# Fitting a minibinder to a ferredoxin domain protein

The surface we are going to look at is made of a short strand, the loops around it, the edge of a helix and a stretch near the amino terminus. It belongs to a 4Fe-4S ferredoxin iron-sulfur binding domain-containing protein from Methanoplanus, and a 94-residue minibinder was modelled across it. Every structure here, like every gain, loss or tie, came from computation rather than measurement.

Here is the target: MNKFNNTHNQIFMSKKDIRTEKYAIIDVNRCVLCGSCQEKCPEHAIVYDPEKDCFVVLRGHCIGCGICLKCCPYSIPELKVIL

And here is the starting binder: SPAGFAVVYEEEEGRYSLEIELRVRRSEARRLREELREALERFLRRRLGSRFRIKSSRVLEGRDFVVLRNDIESRDRRILAVTQEFARRFLASQ

At the outset, the binder's third strand paired with the target at Tyr48. Its first two strands reached the target's Arg59 and Leu58, and its opening loop met the target's Phe4 and Phe12. At each step, a script mutated the best binder so far, which I'll call the template.

## 1. F5L

For the F5L variant, the interface with the target was predicted to bind about as well as before. Phe5, in the binder's opening loop, had formed a backbone hydrogen bond with the target's Phe12. In a shifted pose, leucine made the same kind of bond with the target's Asn9. Such bonds don't require an aromatic ring, which may explain the tie. The template was unchanged.

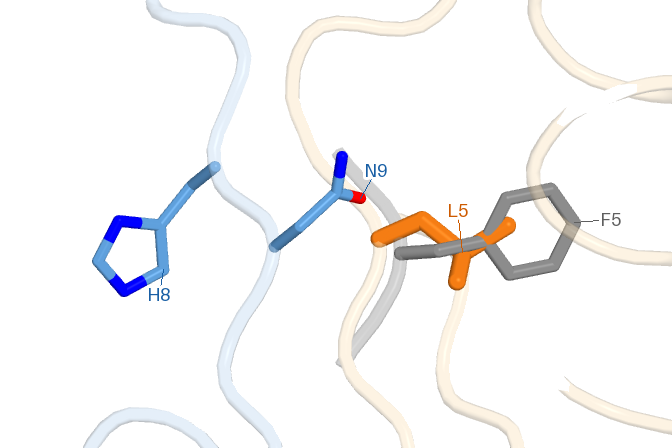
F5L near the target's His8 and Asn9, with the old binder laid onto the new pose, the old side chain gray, the new one orange and target residues blue. Dashes in these pictures mark polar contacts in a single prediction; the description keeps to bonds found in a majority of the models.

## 2. E61L

The E61L variant's predicted affinity for the target increased. On the binder's third strand, Glu61 had rested against the target's Tyr48 and Pro50, while its backbone hydrogen-bonded to Gln38 and Tyr48. Leucine kept all of this, although the pose moved. So why the gain? Tyrosine and proline rings offer a largely nonpolar surface, which probably suited leucine better than a charged carboxylate. This variant became the template.

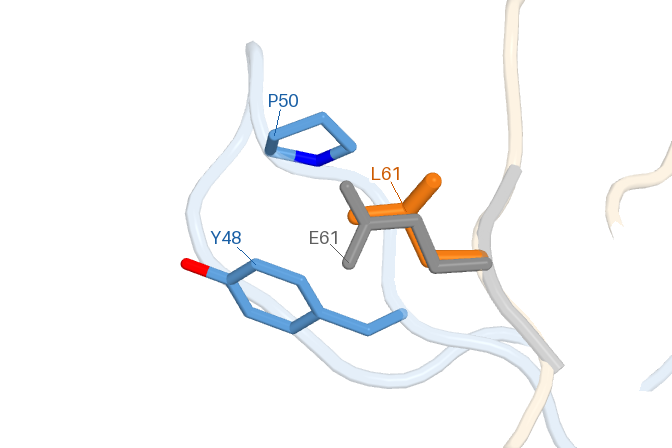
E61L beside the target's Tyr48 and Pro50, with the old binder laid onto the new pose.

## 3. F5L, E13R and E21P

The binder was altered by F5L, E13R and E21P, and its modelled grip tightened. Its Phe5 had by now only grazed the target's His8, whereas leucine nestled against the target's hydrophobic Ile11 and Met13. Binder position 13, in a loop, made no steady contact before or after. On the second strand, Glu21 had leaned on the target's Leu58, while proline just brushed Phe4 and His61.

As the pose shifted, the binder's Pro2 settled against the target's His44 and His61, and the backbone of its Gly4 hydrogen-bonded to that same His61. A better seated opening loop may explain the gain, but we can't credit any one mutation. All three were carried forward.

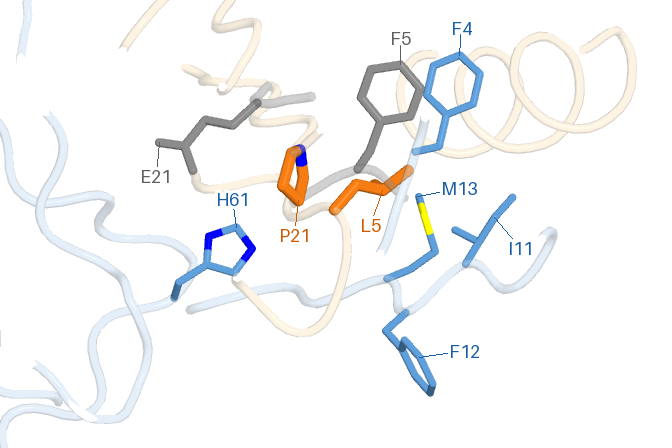
F5L and E21P among the target's Phe4, Ile11, Phe12, Met13 and His61, with the old binder laid onto the new pose.

## 4. P2R, L22Q and L60V

In terms of predicted binding, the combination of P2R, L22Q and L60V fell far behind the template. Binder Pro2 had lain against the target's His44 and His61, and binder Leu22 against the target's Phe4. Neither polar replacement found a steady partner. Valine at binder position 60 still met the target's Val47 and Asp49.

The pose moved, and despite some new contacts, the binder's Gly4, Ala6 and Val8 lost their hold on the target's His61, Gly60 and Arg59, respectively. Stripping nonpolar side chains from aromatic partners is a plausible cause, though none was tested alone. The template stayed.

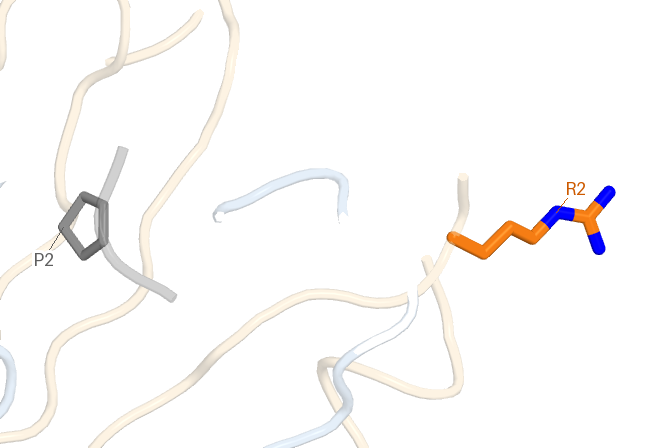
P2R, with the old binder laid onto the new pose and no target residue close enough to be drawn.

## 5. S1G

Consider S1G, which left predicted binding about where it was. The binder's first residue only skimmed the target's His44, whether serine or glycine, so the hydroxyl seemed to contribute little. A new contact between binder Leu32 and target Lys3 brought no clear benefit, and serine was retained.

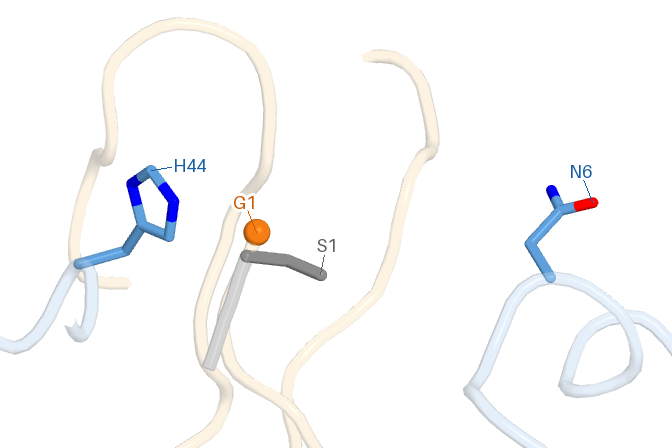
S1G near the target's Asn6 and His44.

## 6. E38R and E73G

For the variant with E38R and E73G, the interface was predicted to bind better. Yet neither binder position, 38 in the first helix or 73 in a loop, touched the target steadily before or after. In the adjusted pose, binder Glu12 gained a salt bridge to target Lys80 and binder Val8 reached target Gly60, while binder Glu10 lost its salt bridge to target Arg59.

The pair made the binder more positive and may have acted indirectly, but the contacts don't tell us how. Both mutations joined the template.

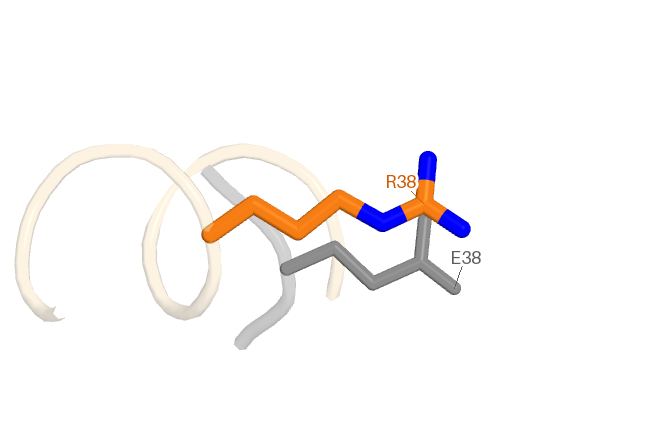
E38R, with no target residue close enough to be drawn.

## 7. S1H and G4V

With S1H and G4V, predicted affinity decreased. Where serine had grazed the target's His44, histidine hydrogen-bonded to the target's Glu43. Valine touched the target's His61, but the backbone hydrogen bond that Gly4 had made there was gone. Binder Val8 and Glu10 also slipped off target Gly60 and Arg59, while binder Glu12 found new polar partners.

Glycine can adopt backbone shapes that branched valine resists, so G4V is a reasonable suspect, although the two mutations weren't separated. Neither was kept.

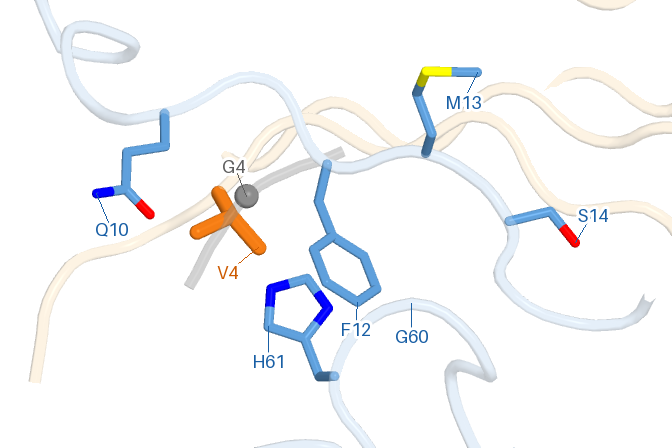
G4V amid the target's Gln10, Phe12, Met13, Ser14, Gly60 and His61.

## 8. K55R

The binder was altered by K55R, and its modelled grip stayed much as it was. This swapped one positive side chain for another on the third strand, and neither had a steady target partner. The pose shifted, but the template stood.

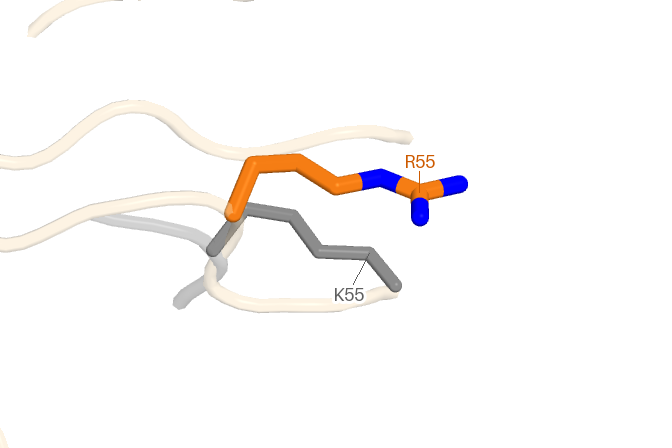
K55R, with no target residue near enough to be shown.

## 9. L5F, E12Y and P21L

For predicted binding, L5F, E12Y and P21L together were a large setback. Binder Leu5 had been making a backbone hydrogen bond with target Phe12, and phenylalanine instead spread across the target's Lys3, Phe4, Gln10, Phe12 and His61. Tyrosine at binder position 12 gave up the salt bridge to target Lys80. Leucine at binder position 21 pressed against target Phe4 and His61, where proline had only brushed His61.

Notice what the added bulk came with: the pose moved, and binder Gly4, Ala6 and Val8 again lost their contacts. The new packing apparently couldn't make up for those losses. The variant was dropped.

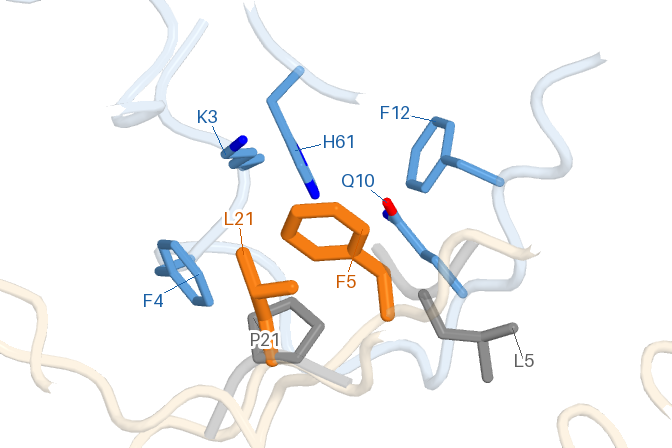
L5F and P21L by the target's Lys3, Phe4, Gln10, Phe12 and His61, with the old binder laid onto the new pose.

## 10. S1G, S17A and F43E

Now take S1G, S17A and F43E, which together made little difference to predicted binding. Glycine skimmed the target's His44 as serine had. Binder positions 17, on the second strand, and 43, in the first helix, remained without steady contacts. Binder Glu12 traded its salt bridge with target Lys80 for one with Arg59, suggesting that either positive partner could serve. Nothing was carried forward.

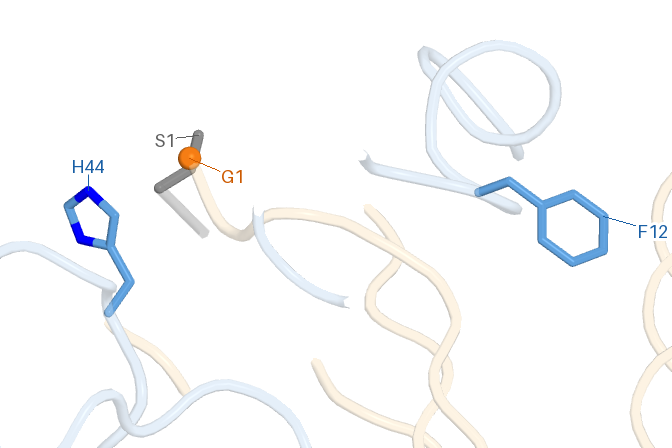
S1G near the target's Phe12 and His44.

## 11. A3E

The A3E variant's interface was predicted to bind much like the template's. Alanine and glutamate alike made only glancing contact with the target's His61, so this loop position seemed to have room for a charge. A new salt bridge from binder Glu28 to target Lys3 gave no clear advantage, and alanine stayed.

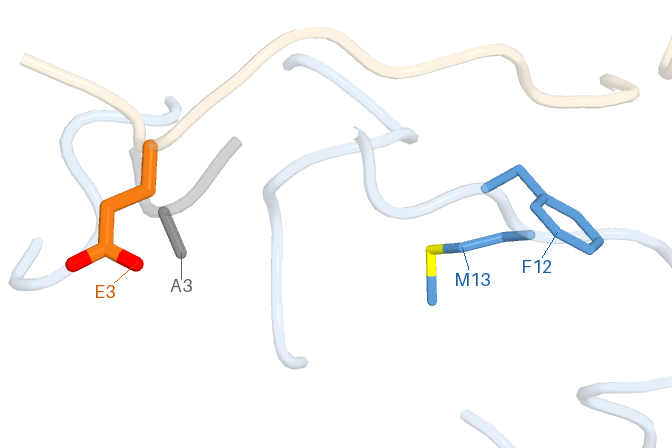
A3E near the target's Phe12 and Met13.

## 12. A3K and L68M

With A3K and L68M, computed affinity was roughly maintained. Lysine brushed the target's His8 and Gln10 as well as the His61 that alanine had grazed. Binder position 68, on the fourth strand, had no steady contact either way. In a shifted pose, binder Glu12 picked up polar bonds to target Tyr23 and Arg59. Position 3 had now tolerated both charges, probably because it touched so lightly. The template was unchanged.

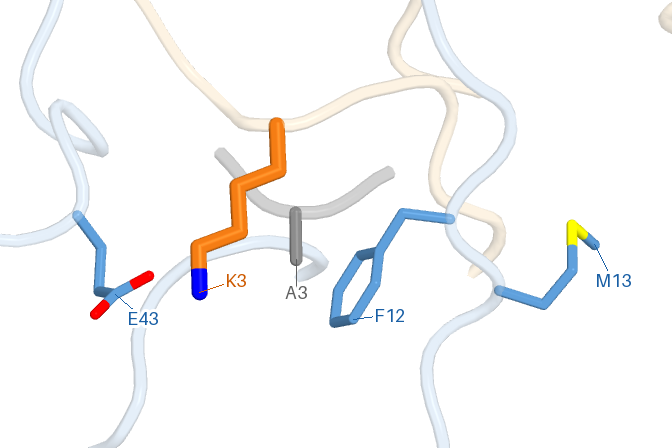
A3K near the target's Phe12, Met13 and Glu43.

## 13. E19P

The binder was altered by E19P, and its modelled grip loosened sharply. From the second strand, Glu19 had lain against the target's Leu58 and hydrogen-bonded to His61 and to the backbone of Arg59 and Gly60. Proline kept only a faint touch on Leu58. The pose moved, and binder Gly4, Ala6 and Glu10 lost contact with that same target loop.

Here a single mutation was responsible. Proline has no carboxylate to accept those bonds, and it also lacks the backbone NH that strands use to pair, so it may have both removed an anchor and distorted the sheet. Glutamate was retained.

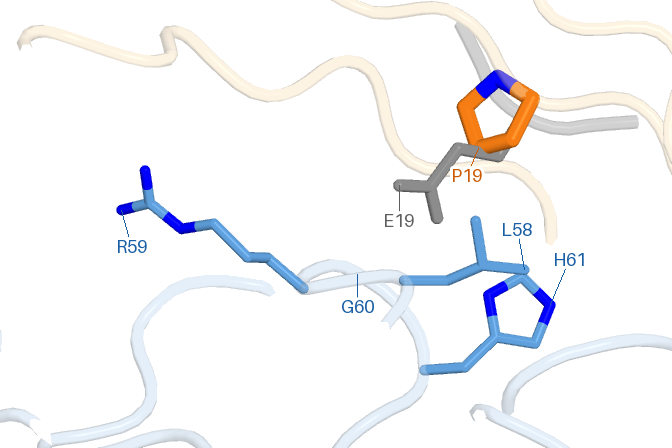
E19P facing the target's Leu58, Arg59, Gly60 and His61.

## 14. E10Y, P21S and A92S

In terms of predicted binding, E10Y, P21S and A92S put the variant far below the template. On the binder's first strand, tyrosine kept Glu10's contact with target Arg59 and added Ile18. Serine lost Pro21's light touch on target His61, and binder position 92, in the second helix, had no steady contact in either form.

Binder Val7 now paired with the backbone of target Phe12 and Ser14, while binder Gly4, Ala6 and Val8 lost their usual partners. This rearrangement seemed a poor trade, whichever mutation drove it, and the template stayed.

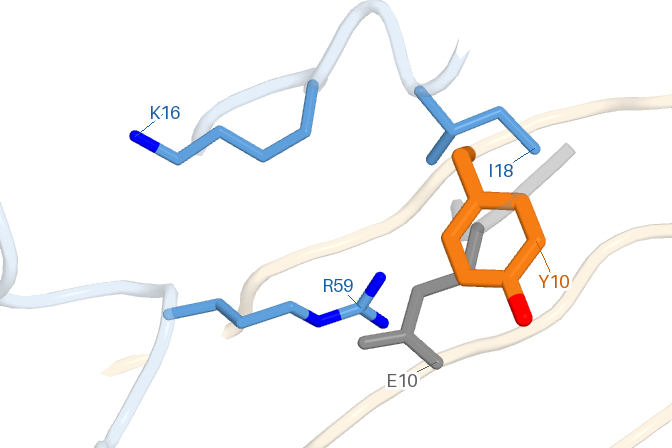
E10Y by the target's Lys16, Ile18 and Arg59, with the old binder laid onto the new pose.

## 15. A3V, P21E and L60Y

Consider A3V, P21E and L60Y, which together greatly weakened predicted binding. Valine left the target's His61 to skim Asn6, Thr7 and Asn9. Glutamate hydrogen-bonded to that histidine, which Pro21 had merely brushed. Tyrosine kept Leu60's contacts with target Val47 and Asp49 and added Val56.

Those look like local gains, but binder Ala6 and Val8 switched to backbone pairing with target Ile11 and Met13, leaving Gly60 and Arg59, and binder Gly4 lost its hydrogen bond. That displacement probably outweighed them. None of these mutations was kept.

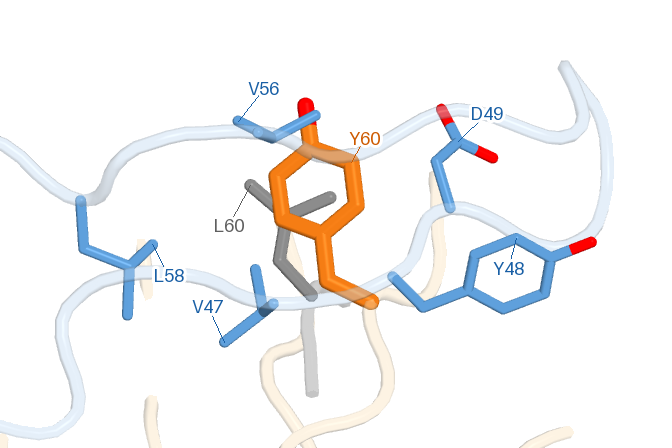
L60Y beside the target's Val47, Tyr48, Asp49, Val56 and Leu58.

## 16. L5F

For the L5F variant, the interface was predicted to bind about the same. Leucine's backbone hydrogen bond to target Phe12 gave way, in a shifted pose, to a light touch of phenylalanine on target His61. Since this mutation was harmless alone, the loss in step 9 more likely came from E12Y, P21L or the combination. Leucine stayed.

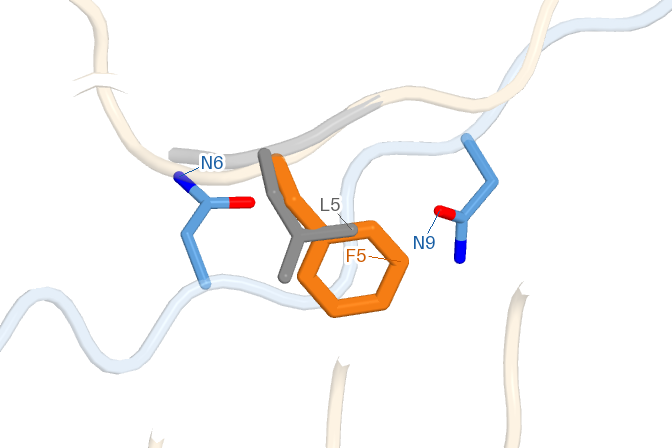
L5F near the target's Asn6 and Asn9, with the old binder laid onto the new pose.

## What this target wants from a binder

The best design was the template from step 6, carrying F5L, E13R, E21P, E38R, E61L and E73G. It was predicted to bind far better than the start, with a confidently modelled interface.

Here is its sequence: SPAGLAVVYEEERGRYSLEIPLRVRRSEARRLREELRRALERFLRRRLGSRFRIKSSRVLLGRDFVVLRNDIGSRDRRILAVTQEFARRFLASQ

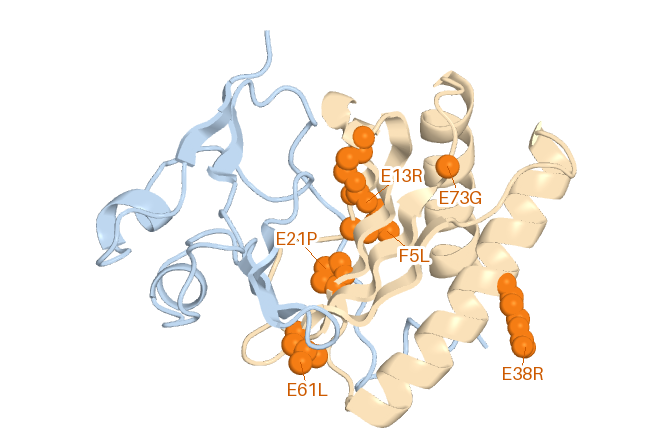
The whole final complex, with the target pale blue, the binder pale orange and the side chains that differ from the start as orange spheres.

Above all, the predictions favored a firm hold on the target's loop from Leu58 to His61. That meant a hydrogen-bonding glutamate at binder position 19, glycine at 4, and compact nonpolar residues at 2, 6 and 8. Every large loss broke the contacts of binder Gly4 and Ala6 with this loop, often while adding contacts elsewhere.

They also favored strand pairing at the target's Tyr48, with leucine rather than glutamate at binder position 61. Nonpolar binder residues covered the surrounding surface: Leu60 and Phe65 at target Val47, Val67 at target Leu58, and Leu22 and Phe90 at target Phe4. Charges were matched as well, with binder Glu11 and Glu12 facing target Arg59 and Lys80, and binder Arg58 facing target Asp49 and Glu51, though these pairings weren't tested individually.

Binder positions 1, 3, 5 and 55 tolerated the single substitutions tried. The clearest thing to avoid was proline at 19. The predictions also argued for caution in adding bulk at 4, putting polar residues at 2 and 22, or replacing Pro21, although those mutations only ever lost in company with others.